# A minibinder at the surface of a cupin domain

The target was a Cupin type-2 domain-containing protein from Alteromonadales.

Target sequence: MKISTLLLASSVLSASSFATKASLESQITPAPGMGVFANYNEHITNTPFLLNLDSQPKEQMGPYLSRQYFHGTQSTFVKWVAKKGGKVPLHKHPNEQVTWIISGEAKVFSGGKQYLMKAGDMMVIPANVPHEFHFTQDTVDIDFFAPVRQDWIDGTANYIVQK

Starting binder: VLEELKEEVREDLEEAIEPLVSMNYPEFSNEEIKEYLRAKYPDKVKKLSDEELQELIEFYKEQRRYWIEKFREERRRRQ

Folding the sequences together gives this model.
């Protein structure tokens, strides 16, 4: 009788295996903005998957900037929505960046020059080249990174966000 | 011109302190900061002597470190 009761209690604990899978997923603490990818390893595979960028969690980064992003196996895409006056302070990263202004306008300070980017413009910023962005209008900006932004996956970005 | 630029650098860095991130903040070389300052403030920076420009570069580095540390202190207090 006691052995059977103990086995039933063990079965109750084993029935929480569904909760254990959810608990395991919560042990992998994603970087800010990774809410959709709570299990990072499921999204870093060579298996195709479909997603919608506008369905990704929206991160508010101070009063001027928000972003939504996803990671492929070898790349990262981000959509920035910026209010006029927003800034991404001077930083660099080991990823090549391709910036595409969908709408609006931005000044870019990089490589000893100032660039004015308008809707339709694309700019390649090679790996480890310092850059700073000033959004001079309300702007929608798509950035592509290769390789993946590991610092966003790990939660260790290397820039100062505007207050 | 040098003191005006120092104030602009200080104000810009102070405004940029919004915490989302990283304890692995990269260091920049003097050449990287020089290129940035020339790109951002071309008309004013070109009026500086070499010695004044070097002073501005060091001031930027000092202010950047100061604001990063101040932000880290604020984060620790809020946690």
């Amino acid at each position: 009788m006691k052995i059977s009761t103990l086995l039933l209690a063990s079965s109750v604990l084993s029935a929480s295996s569904f909760a254990t899978k959810a608990s395991l997923e919560s042990q992998i603490t994603p970087a800010p903005g990774m809410g959709v990818f709570a299990n990072y390893n499921e999204h870093i595979t060579n298996t195709p998957f479909l997603l919608n960028l506008d369905s990704q969690p929206k991160e508010q980064m101070g009063p001027y900037l928000s972003r939504q992003y996803f990671h492929g196996t070898q790349s990262t895409f981000v959509k920035w929505v910026a209010k006029k006056g927003g800034k991404v302070p001077l930083h660099k990263h080991p990823n090549e960046q391709v910036t595409w202004i969908i709408s609006g306008e931005a000044k870019v300070f990089s490589g000893g020059k100032q660039y004015l980017m308008k809707a339709g413009d694309m700019m390649v910023i090679p790996a480890n080249v310092p850059h700073e962005f000033h959004f001079t209008q309300d702007t929608v900006d798509i950035d592509f990174f290769a390789p993946v932004r590991q610092d966003w996956i790990d939660g260790t970005a290397n820039y100062i966000v505007q207050k | 011109v040098l003191e005006e630029l120092k104030e602009e650098v200080r104000e810009d860095l102070e405004e940029a302190i919004e915490p989302l991130v990283s304890m692995n903040y990269p260091e920049f070389s003097n050449e990287e900061i020089k290129e940035y300052l020339r790109a951002k403030y071309p008309d004013k920076v070109k009026k500086l002597s070499d010695e004044e420009l070097q002073e501005l570069i060091e001031f930027y580095k000092e202010q950047r470190r100061y604001w990063i540390e101040k932000f880290r202190e604020e984060r620790r207090r809020r946690q």

All structures and effects described here came from prediction, and no binding was measured.

## Helix 1 and helix 4

The first variant, V21M, was predicted to leave binding about the same as for the template, the best design so far and here the starting binder. V21, on helix 1, only grazed target T156 and N158, and methionine found no lasting contact, so little was lost or gained.

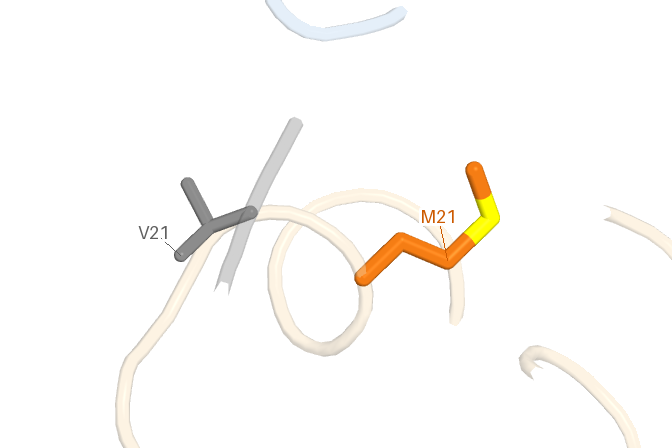
V21M, with the old binder laid onto the new pose and no target residue near enough to draw; close-ups show old side chains in gray, new ones in orange and target residues in blue. Dashes in these pictures mark polar contacts in a single prediction; the text counts only contacts that most of the models share.

The modelled interaction was essentially unaffected by Y60F, on helix 4. Either ring just brushed target L90, suggesting that the tyrosine hydroxyl contributed little. Binder R64 lost its hydrogen bond to the L90 backbone at no evident cost.

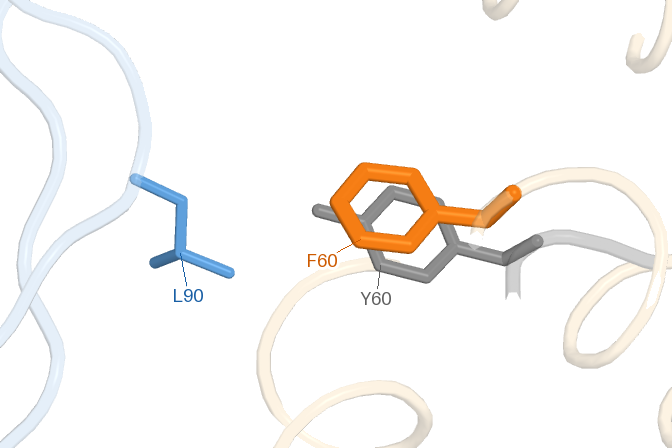
Y60F beside target L90.

Relative to the template, R64M made predicted binding neither stronger nor weaker. Methionine could not donate arginine's hydrogen bond to the backbone of target L90, but it packed against target I160, and binder Y25 bonded to L90 instead. These gains may have offset the loss.

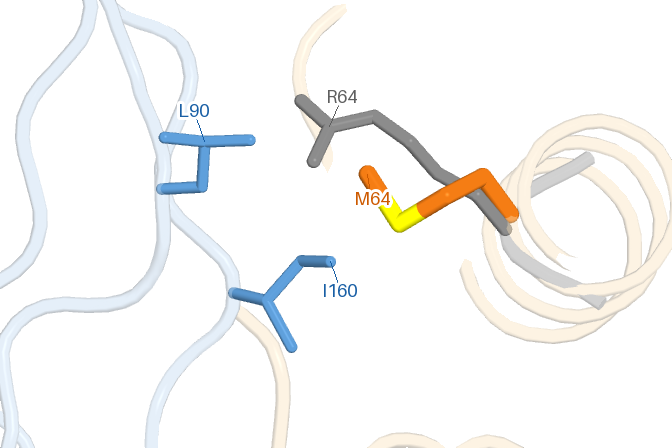
R64M with target L90 and I160.

With I68M introduced on helix 4, binding was expected to stay about the same. Neither side chain engaged the target consistently. The pose shifted, bringing binder M23 against target V88 and H91, but the starting design remained the template.

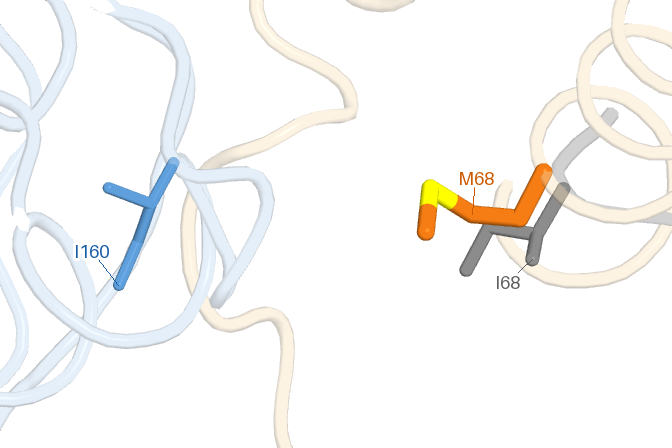
I68M near target I160.

## The face against K87, L90 and E132

The computed outcome for D12K, Y36K and K40Y together was strongly negative for binding. In the template, binder D12 formed a salt bridge with target K87. On helix 2, Y36 packed on target L90 and hydrogen-bonded to E132, while K40 lay against F109 and paired with E132. The variant had no reliable pose. Removing both charge pairs was a plausible cause, though no swap was tested alone.

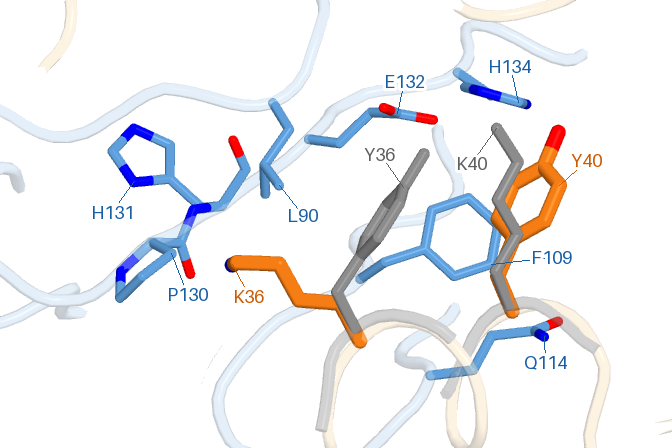
K40Y and Y36K, laid onto the template's pose, near target L90, F109 and E132.

## The end of helix 1 and the L90 backbone

S22Y gave a likely better binder than the template. The small serine on helix 1 had scarcely reached target T156 and N158. Tyrosine packed against target M61, and its backbone hydrogen-bonded to R67. In the shifted pose, binder P19 also met target M61 and L65, and A16 met K87. A broad ring suits methionine's flexible, nonpolar side chain, which may explain the gain. This variant became the template.

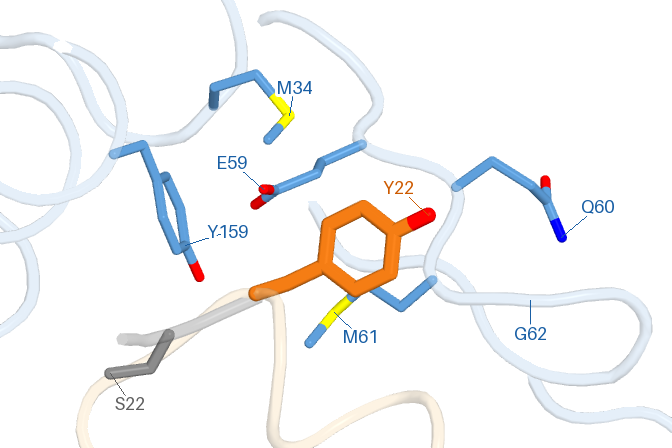
S22Y, with the old binder laid onto the new pose, near target E59, M61, G62 and Y159.

For R64G, the prediction was reduced binding. Glycine lost the hydrogen bond to the backbone of target L90 and, unlike methionine earlier, offered no packing in return. The pose moved, and binder Y22 lost its bond to target R67. Glycine may also have loosened helix 4.

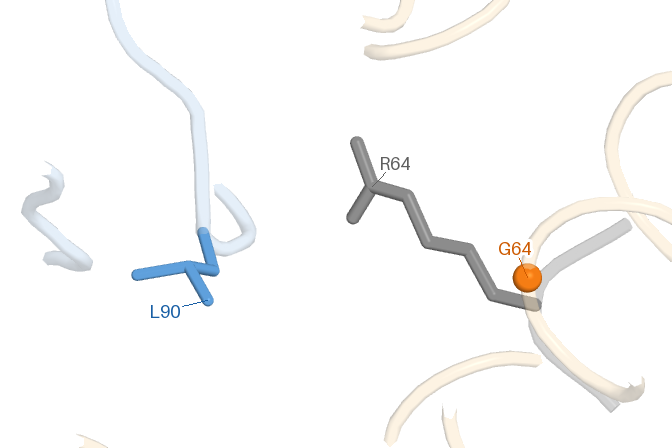
R64G beside target L90.

## The loop and its flanking helices

The predicted interaction suffered greatly with M23W, F28Q and P42H. In the template's loop, M23 rested on target M61, and F28 lay across target L90, H91, K92 and P130; P42, on helix 3, hardly reached target Q114. No dependable pose emerged. Crowding by tryptophan or a polar group replacing the F28 ring could have been responsible, but the effects could not be separated.

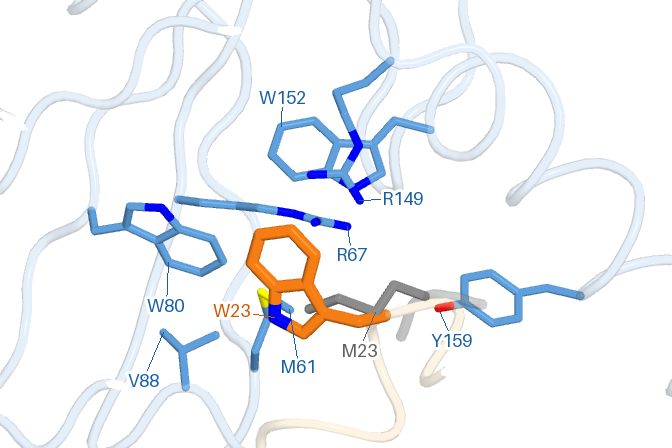
M23W, laid onto the template's pose, among target M61, R67, W80 and W152.

Compared with the template, P26I, E32R and Y60L made the modelled interaction far weaker. Binder P26 had packed on target K92, E32 had formed a salt bridge with that lysine, and Y60 had only skimmed target L90. The variant could not be placed with confidence. Arginine would turn attraction to K92 into repulsion, making E32R a reasonable but unproven suspect.

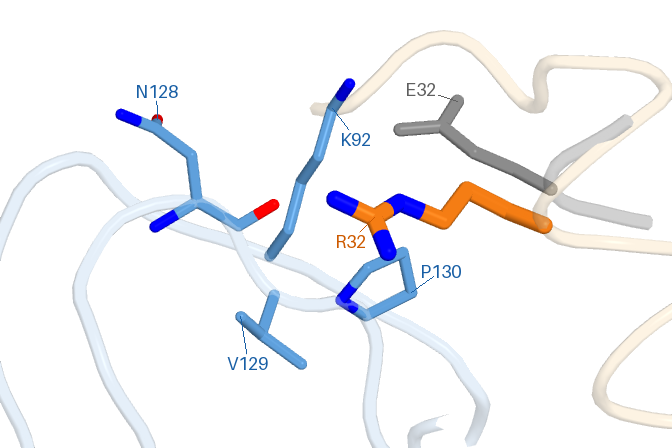
E32R, laid onto the template's pose, near target K92 and P130.

With I17D, Y22Q and N24D introduced, binding was expected to weaken. On helix 1, I17 had packed on target P89, whereas aspartate made only glancing contacts. Q22 lay against target Y159, giving up tyrosine's contacts with M61 and R67. Loop position 24 stayed marginal, near target D151. The pose shifted and binder P19 also left M61, so lost nonpolar packing probably contributed.

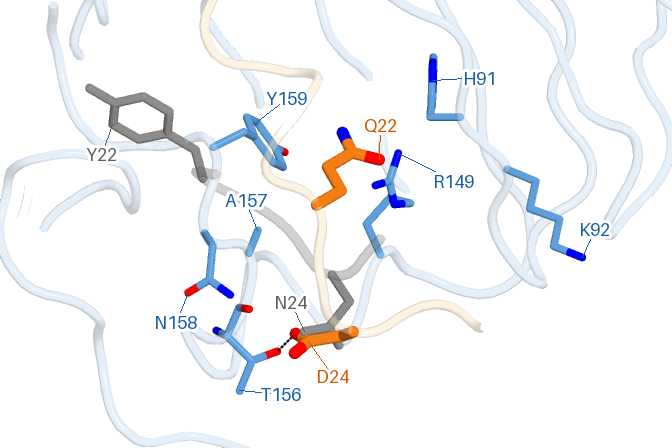
Y22Q and N24D, with the old binder laid onto the new pose, near target R149, T156 and Y159.

## Helix 4 and the L90–K92 stretch

The computed effect of R64E was negative for binding. A carboxylate cannot donate a hydrogen bond to the backbone of target L90, and glutamate found no other stable contact. As the pose shifted, binder I17 came off target P89. Like glycine, glutamate seemed to remove a contact without replacing it.

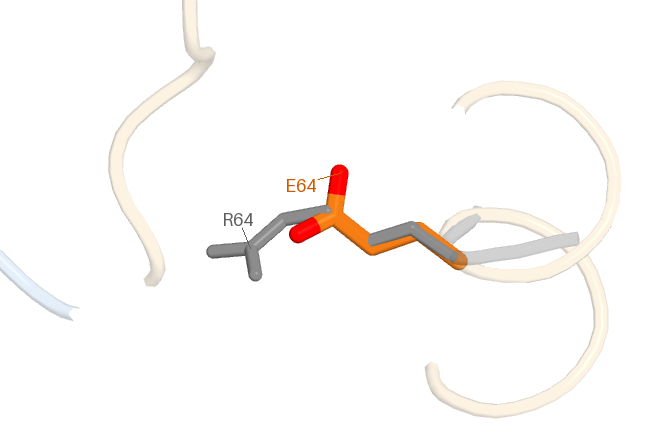
R64E, with the old binder laid onto the new pose and no target residue near enough to draw.

P26Q, in the loop, was likely a better binder than the template. Proline had packed only on target K92. Glutamine packed on both H91 and K92 and hydrogen-bonded to the K92 backbone, a bond that proline's side chain cannot make. That added reach and polarity plausibly explained the gain, and the swap was carried forward.

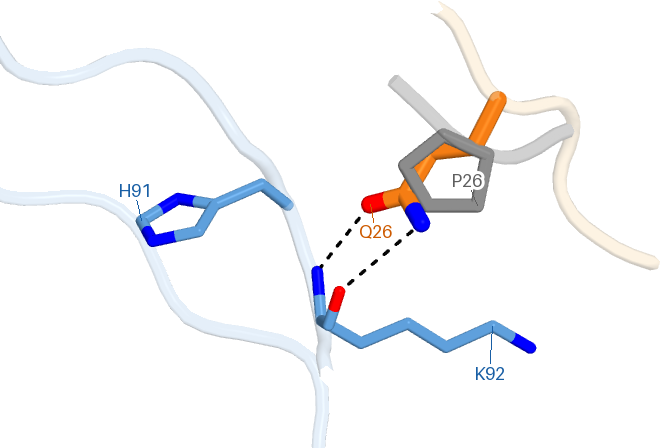
P26Q against target H91 and K92.

For A16N, Y36H and R64H together, the prediction was enhanced binding. Each kept its predecessor's contacts: N16 packed on target K87 and P89, H36 packed on L90 and F109 and hydrogen-bonded to E132, and H64 bonded to the L90 backbone. The differences lay elsewhere in a shifted pose, where binder E18 reached target M61, L20 reached H91, and the E27 backbone bonded to K92. No single swap could be credited, and all three entered the template.

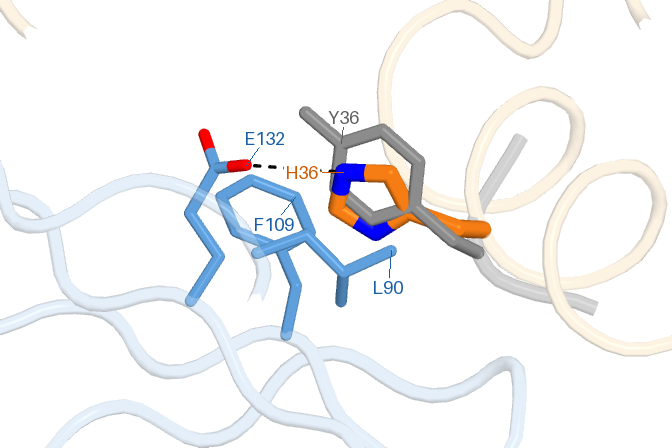
Y36H with target L90, F109 and E132.

## The loop and helices 2 and 4

The modelled interaction suffered heavily with E27N, H64N and R78G. N27 lost the backbone hydrogen bond to target K92, and the shorter N64 no longer reached target L90. Position 78, at the end of helix 4, had no consistent contact before or after. The pose moved, parting binder I17 from target P89 and L20 from H91. These losses along one stretch of the target may have compounded.

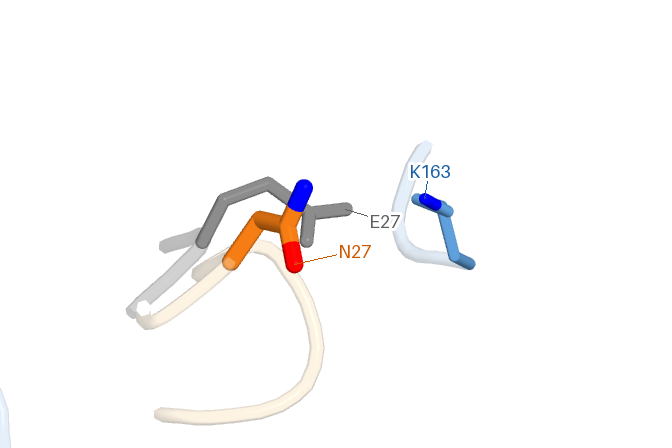
E27N near target K163.

Relative to the template, M23S, F28I and E35S made predicted binding neither stronger nor weaker. S23 gave up packing on target H91, I28 kept L90 and H91 but lost K92 and P130, and S35 largely withdrew from target G111 and G112. Binder Q79 gained contact with target Y159, but the contacts did not clearly explain why the losses cost so little. The template was retained.

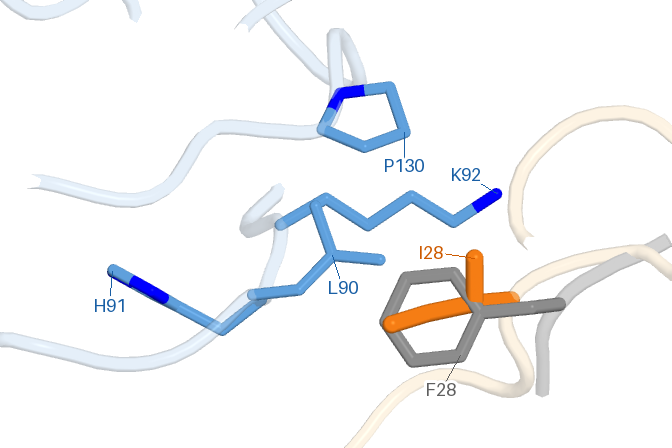
F28I with target L90, H91, K92 and P130.

## The interface as a whole

The best design carried A16N, S22Y, P26Q, Y36H and R64H. It had a confidently modelled interface and was predicted to bind far better than the starting binder.

Final binder: VLEELKEEVREDLEENIEPLVYMNYQEFSNEEIKEHLRAKYPDKVKKLSDEELQELIEFYKEQHRYWIEKFREERRRRQ

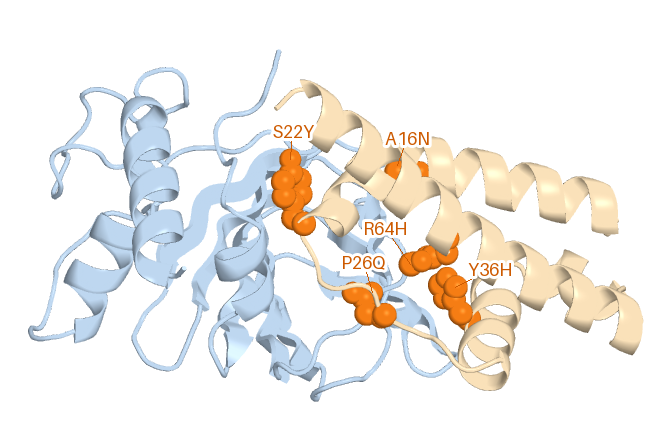
The final complex, with the target in pale blue, the binder in pale orange and side chains that differ from the start as orange spheres.

The predictions favored close coverage of target P89 to K92, with nonpolar side chains at binder positions 17, 20 and 28; isoleucine could replace F28 in one combination. The clearest single gains were an aromatic ring at 22, against target M61, and glutamine at 26, against H91 and K92. Both kept their packing in the final model, though not their earlier hydrogen bonds. Position 64 favored a side chain that reached the target, either donating a hydrogen bond to the L90 backbone, as arginine and histidine did, or packing, as methionine did.

The favored designs also kept binder D12 opposite target K87, E32 opposite K92 and K40 opposite E132, with a hydrogen-bonding ring at 36 between L90, F109 and E132. The predictions argued against glycine or glutamate at 64. Less certainly, since these swaps came only in groups, they argued against reversing or removing those charges, placing polar side chains at 17 or 28, and putting tryptophan at 23 or asparagine at 64.